# Editing a minibinder against a GAF domain-containing protein from Zwartia

Target sequence: MKDALNKKVQQLCHGVDEIAMALLERELLTINLFHPEQMELERLFSSNPQAYPTGGRKQKRGTAWGQHVLIDQKVFVGEGIDAIRQSFDDHETITRLGLQSIINIPITSDTHCLGTLNILMKHPKIRTEHIDTARQLGTLLRTGLLDLHCNTPK

Starting binder: MTTAEKLITLTERPARLLEIAAQIGEDYGPAAGDGEFSDAIASLSRKIDAHKARKMREVIEKGPDSDEDLA

In silico complex, binder last:
Amino acid sequence: MKDALNKKVQQLCHGVDEIAMALLERELLTINLFHPEQMELERLFSSNPQAYPTGGRKQKRGTAWGQHVLIDQKVFVGEGIDAIRQSFDDHETITRLGLQSIINIPITSDTHCLGTLNILMKHPKIRTEHIDTARQLGTLLRTGLLDLHCNTPK
Amino acid sequence: MTTAEKLITLTERPARLLEIAAQIGEDYGPAAGDGEFSDAIASLSRKIDAHKARKMREVIEKGPDSDEDLA
């Protein structure tokens, strides 16, 4: 039962990733599930599993990024390598991959953050169109992440 | 692979995957029923169509029919 739900969510993630490749020229896309009691993120999907494998937990308690994206449920945009270095502790891997911009989209239902959609690109300039497209992709993910949180078979 | 098959491969996958994502969203129920989800699907579909049109123009301007010269 849970394996079938996870498989359906993975198919949705793959579809979102292919759209992002076409419309955003994403170089790296990840999708995280938010565990609010622990204030942790768990990677559900990665377009580059060798550099960013699925699973594991990253603690976000007490971070400015965690407050902004997970608690305040606001989009984060980092333009250029310096913005990424200031905000992320894995910046060395990001630099090695040639990534120069990031959009983090909180995936929300009502007043709750369910997870994040994270899109990294090689170009440093992020336009409003990029943000709009990323938000729309995040909206497609809401139902799948909500079902994982509720763990309710249908 | 023919030029027509290349064009189908380059342009159909994003639209097909958006349809799959929309179907998965409908299967999960009520969140798919709000206007935000419907608006997102409509907007993404328009953006995918524009992307496909750009790809088609690029293939045509490069001369895709000349690759099928059967001389």

All structures and binding outcomes here were predicted by computation, and none was measured.

## A to L at position 21

With this edit, the verdict for predicted binding was no change. In the binder's first helix, A21 had only grazed target L12 and L140, whereas leucine lay against L12, G15 and V16. The extra contact brought no evident gain, and the starting design remained the incumbent.

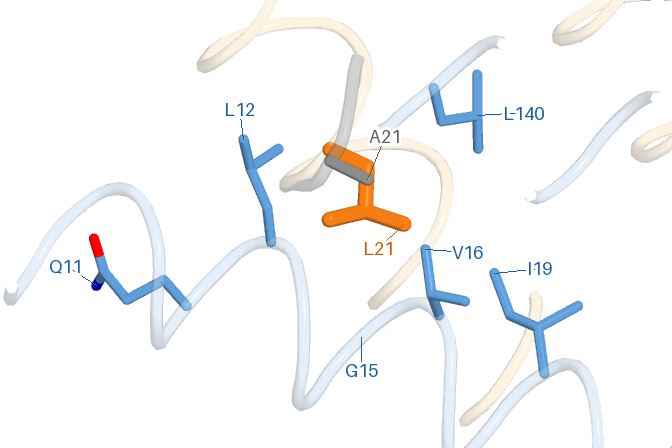
A to L at position 21 near target L12, G15 and V16, with the old side chain gray, the new one orange and target residues blue. Dashes in these pictures mark polar contacts in a single prediction; the description keeps to bonds found in a majority of the models.

## I to Q at position 24, L to A at position 44

This pair appeared highly detrimental to predicted binding, and the variant could not be placed reliably. I24 had rested against target L12, and L44, in the second helix, against target Q136, L137 and L140. Both edits reduced hydrophobic surface, so either could have been responsible.

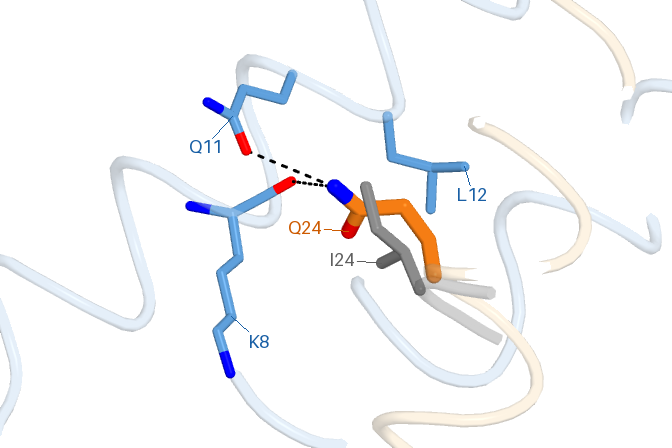
I to Q at position 24, near target K8, Q11 and L12.

## R to I at position 13, L to I at position 17, L to D at position 44

The forecast for this trio was a probable large impairment, with no dependable pose. R13 had brushed target E18, and L17 had contacted target G15 and E18. Burying aspartate beside the target's leucines would be costly, though that edit was not tested alone.

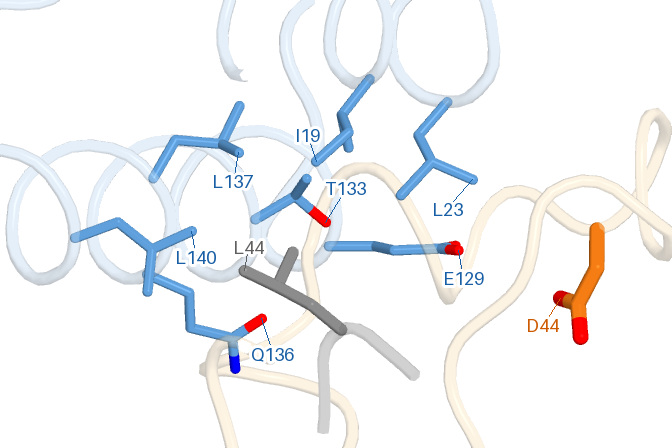
L to D at position 44, overlaid on the earlier pose near target L137 and L140.

## A to V at position 21, E to M at position 36

According to the prediction, this variant bound no differently from the incumbent. Valine reached target L12, G15 and L140, while methionine gave up E36's salt bridge to target R142 and most of its contact with T139. Either both changes mattered little or they cancelled.

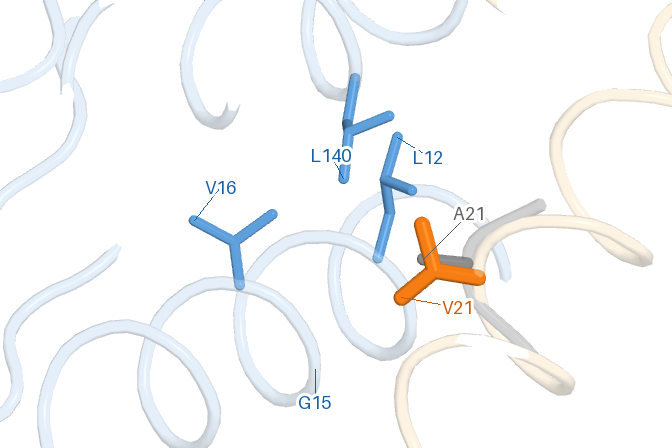
A to V at position 21, near target L12, G15 and L140.

## E to K at position 36, K to A at position 47

With these edits, the modelled binder gripped the target far worse. K36 put a positive charge beside target R142, replacing attraction with likely repulsion. Alanine lost K47's hydrogen bonds to target T133 and Q136 and scarcely reached L23. Binder S43 also lost its hydrogen bond to Q136.

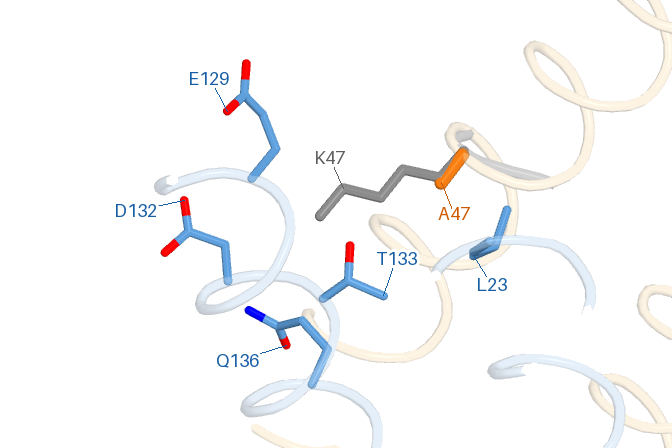
K to A at position 47, near target L23, T133 and Q136.

## G to A at position 25, I to G at position 41

Once both were introduced, the computed verdict was no change. Position 25 lost a faint contact with target T143, and glycine kept little of I41's contact with target L140. Binder D27 newly met target K8. In this combination, the isoleucine seemed dispensable.

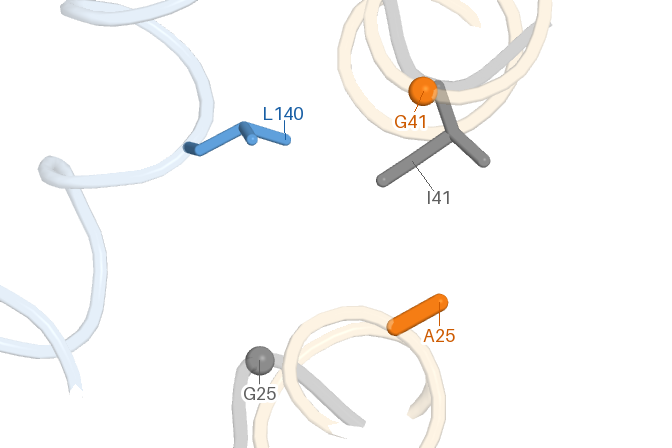
I to G at position 41 and G to A at position 25, with target L140.

## E to K at position 36, A to S at position 40, L to N at position 44

Together these appeared very harmful to predicted binding, leaving the pose uncertain. A40 had sat against target Q136 and T139. Polar replacements for A40 and L44 probably suited the largely hydrophobic patch poorly, and K36 may again have opposed target R142.

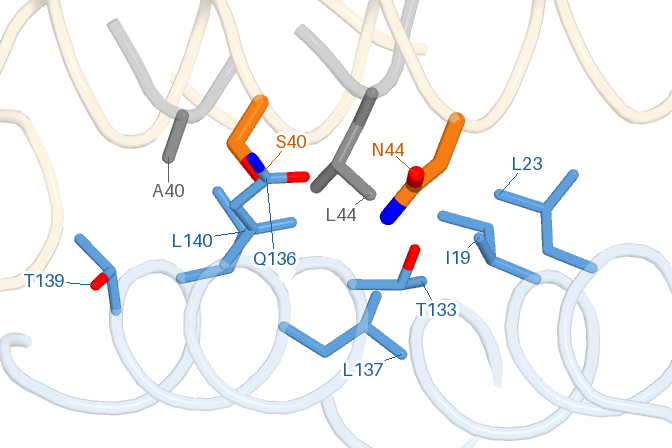
L to N at position 44 and A to S at position 40, overlaid on the earlier pose near target Q136, T139 and L140.

## G to E at position 25, Y to E at position 28

The prediction for this pair was probable impairment. Y28 had spanned target L5, T143, G144 and D147, but neither glutamate found a lasting partner. The pose shifted, and binder I24 left target L12. The aromatic ring may have anchored this end of the first helix.

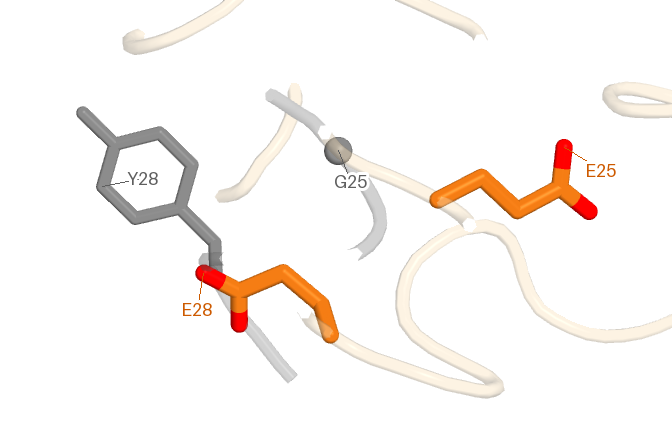
Y to E at position 28 and G to E at position 25, with the old binder overlaid on the new pose and no target residue near enough to draw.

## L to N at position 17, A to K at position 40

This variant was predicted to bind far worse than the incumbent. N17 kept target G15 but lost E18. K40 still met target Q136 and T139, while binder E36 lost T139. Reduced hydrophobic contact or crowding by lysine could have contributed, outweighing a new hydrogen bond from binder Y28 to target D147.

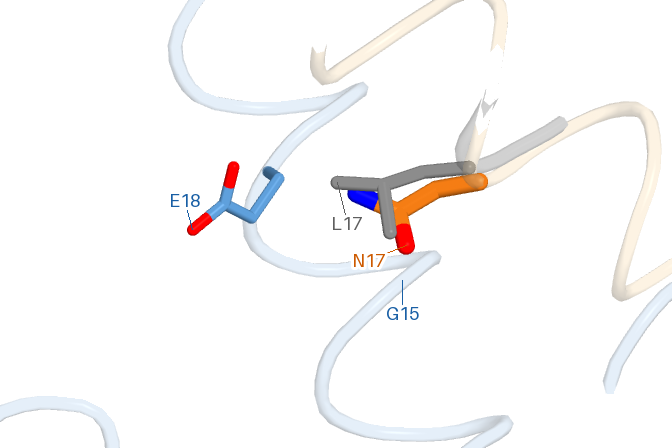
L to N at position 17, near target G15 and E18.

## K to T at position 47

With threonine, the modelled binder gripped the target worse. It retained contact with target L23 but lost the hydrogen bonds to T133 and Q136, and binder S43's bond to Q136 went too. This single edit suggested that position 47 needed length as well as polarity.

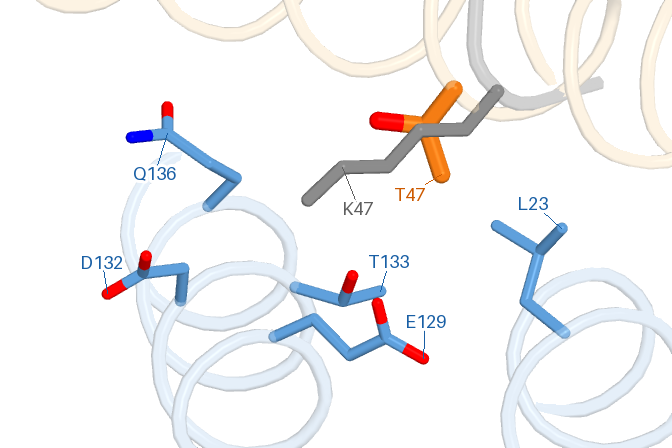
K to T at position 47, near target L23, T133 and Q136.

## K to R at position 47, A to T at position 71

With both introduced, the verdict for predicted binding was improvement, and this variant became the incumbent. Arginine preserved lysine's hydrogen bonds and L23 contact while also lying against target T133. Binder D27 gained a backbone hydrogen bond with target K8. Position 71 stayed off the interface, making arginine the likelier, though unproven, contributor.

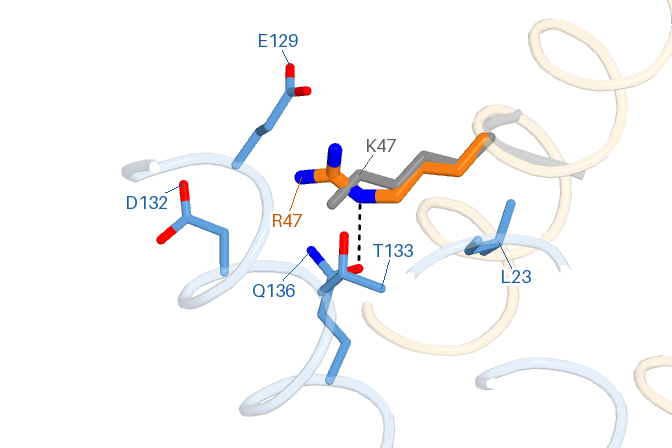
K to R at position 47, near target L23, T133 and Q136.

## R to G at position 16, I to M at position 20, I to E at position 41

These edits appeared severely detrimental to predicted binding, and no reliable pose emerged. In the incumbent, R16 had formed a salt bridge with target E18, and I20 had covered target G15, E18 and I19. Glycine removed the bridging charge and can destabilize helices. Although position 41 had tolerated glycine, a charge facing target L140 may have been harder to accommodate.

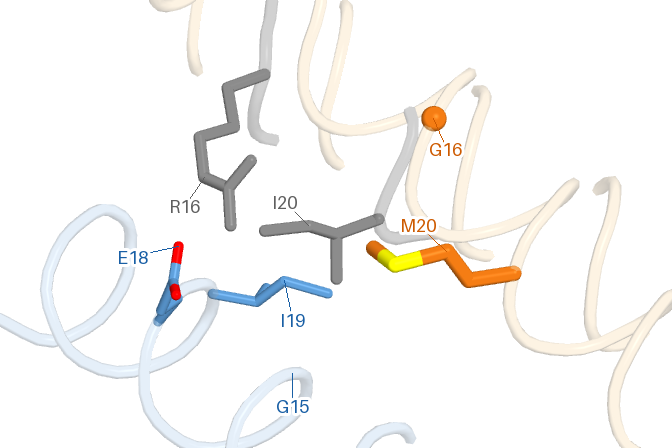
I to M at position 20 and R to G at position 16, overlaid on the earlier pose near target G15, E18 and I19.

## I to H at position 20, R to L at position 47

The forecast here was a probable large impairment. Histidine lost I20's contacts and merely skimmed target Q11, while binder I24 left target L140. Leucine still touched target L23 and T133, but its side chain could not hydrogen-bond. Both substitutions plausibly contributed.

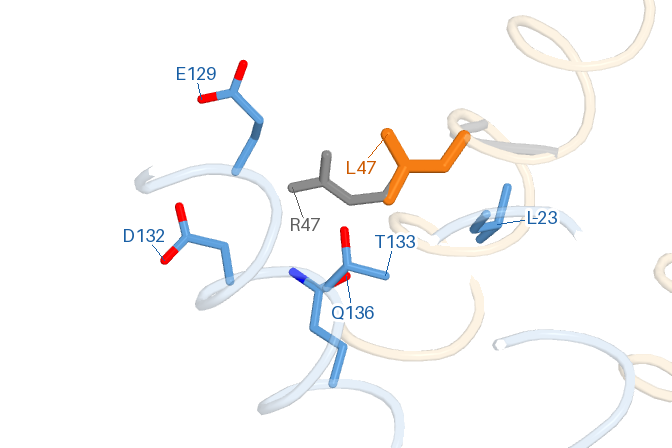
R to L at position 47, near target L23, T133 and Q136.

## K to Y at position 52

According to the prediction, this variant bound better than the incumbent, which it replaced. K52 had made no lasting target contact, whereas tyrosine settled against target A22. Binder H51 gained a hydrogen bond to A22's backbone, although binder I48 lost target I19. The ring may have helped seat this end of the second helix.

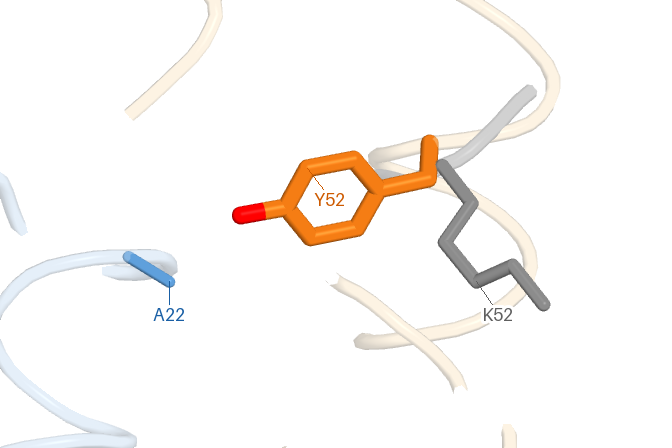
K to Y at position 52, beside target A22.

## P to R at position 14, E to L at position 58, D to P at position 69

With this trio, the modelled binder gripped the target better and became the incumbent. None of these positions touched the target consistently, before or after. Binder Y52 even lost target A22, and binder Y28 lost a hydrogen bond to target K8's backbone. The contacts did not explain the gain.

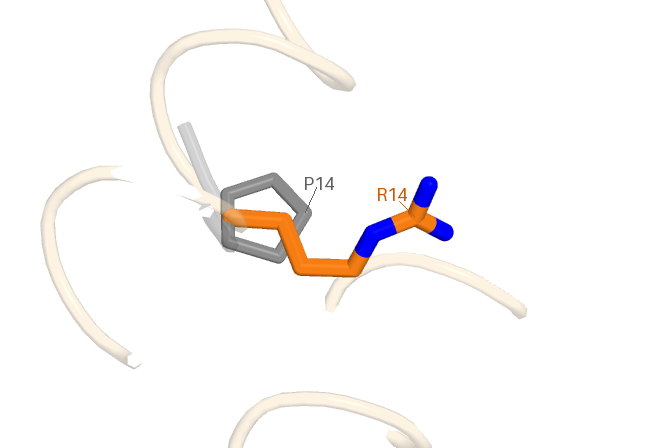
P to R at position 14, with no target residue near enough to draw.

## Y to W at position 28

With tryptophan introduced, the computed verdict was no change. It kept tyrosine's contacts with target K8, L12, T143 and G144, and added V9. Either aromatic ring seemed adequate, and the incumbent stayed.

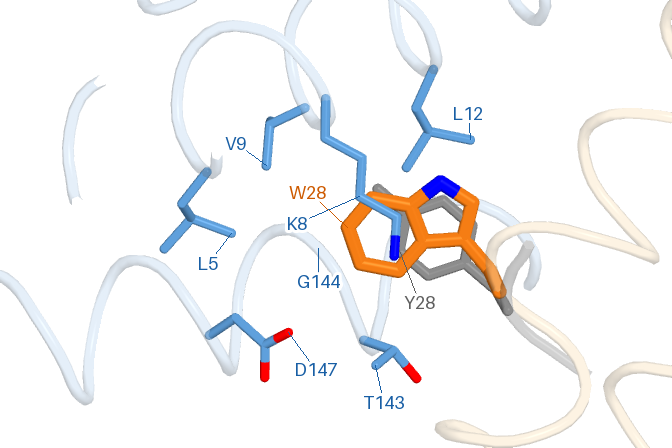
Y to W at position 28, near target K8, V9, L12, T143 and G144.

## D to N at position 34, R to K at position 47, P to D at position 69

This combination appeared inconsequential for predicted binding. Asparagine lost loop residue D34's salt bridge to target R142, lysine retained the hydrogen bonds to target T133 and Q136, and position 69 remained off the interface. The result cautioned against crediting arginine alone for the earlier gain.

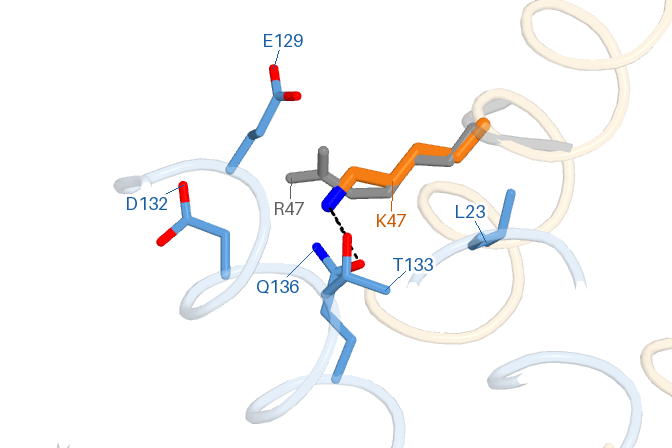
R to K at position 47, near target L23, T133 and Q136.

## L to F at position 44, I to H at position 48

The prediction for this pair was a probable large impairment. Phenylalanine kept L44's partners, but histidine held only target L23, losing I19. Binder A40 left target Q136, and binder H51 left target A22. Extra bulk at 44 or polarity at 48 may have unseated the second helix.

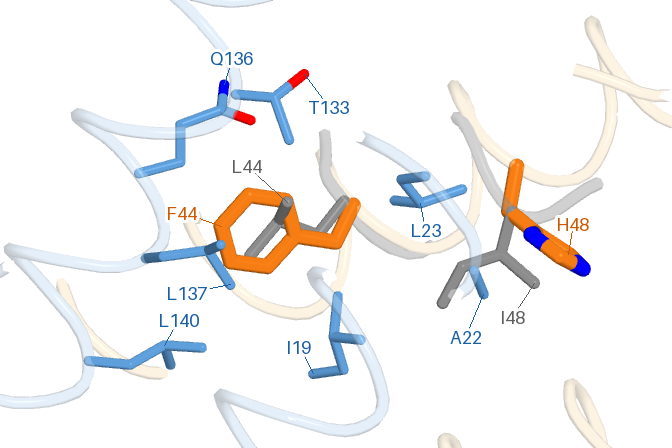
L to F at position 44 and I to H at position 48, near target I19, L23, L137 and L140.

## A to L at position 31

This variant was predicted to bind no differently from the incumbent. Leucine turned a glancing contact with target T143 into a fuller one, without evident benefit, and was not kept.

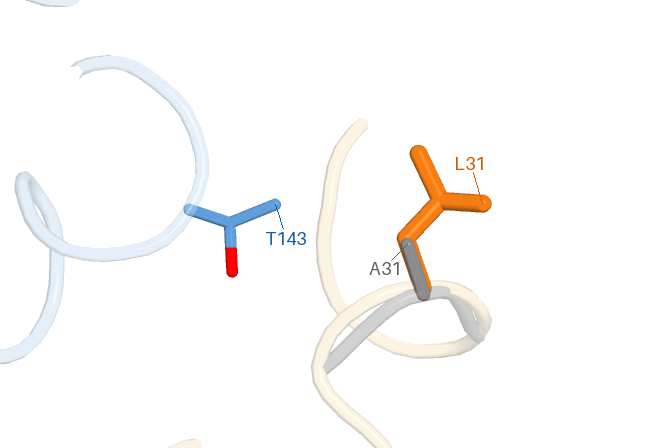
A to L at position 31, beside target T143.

## The final design and what the predictions favored

The best design was predicted to bind far better than the start, with a confidently modelled interface. It carried P to R at position 14, K to R at 47, K to Y at 52, E to L at 58, D to P at 69 and A to T at 71.

Final binder: MTTAEKLITLTERRARLLEIAAQIGEDYGPAAGDGEFSDAIASLSRRIDAHYARKMRLVIEKGPDSDEPLT

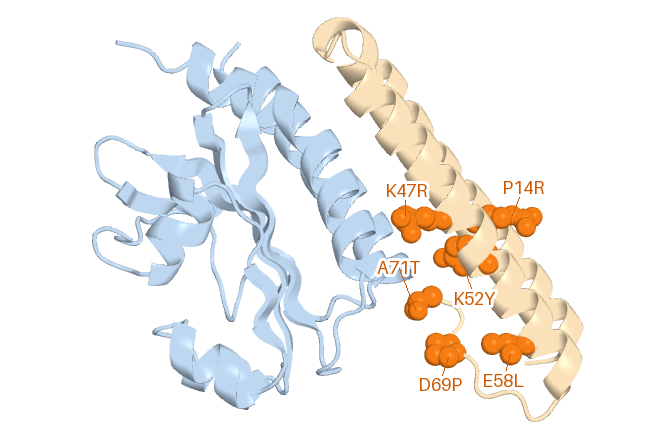
The final complex, with the target pale blue, the binder pale orange and side chains that differ from the start as orange spheres.

The predictions favored aliphatic side chains at binder positions 17, 20, 24, 44 and 48, covering the target surface formed by L12, G15, I19, L23, L137 and L140. Every variant altering L44 fared far worse, though each carried other edits. Position 28 suited an aromatic ring, and position 47 a long hydrogen-bond donor, lysine or arginine, reaching target T133 and Q136. Tyrosine helped at 52, near target A22.

The final design also kept a small residue at 40, R16 opposite target E18, and D34 and E36 opposite target R142, although variants lacking either bridge to R142 held level. Added bulk at 21 or 31 gained nothing. The predictions argued against polar or charged replacements in the hydrophobic patch, positive charge beside target R142, and short or purely hydrophobic side chains at 47.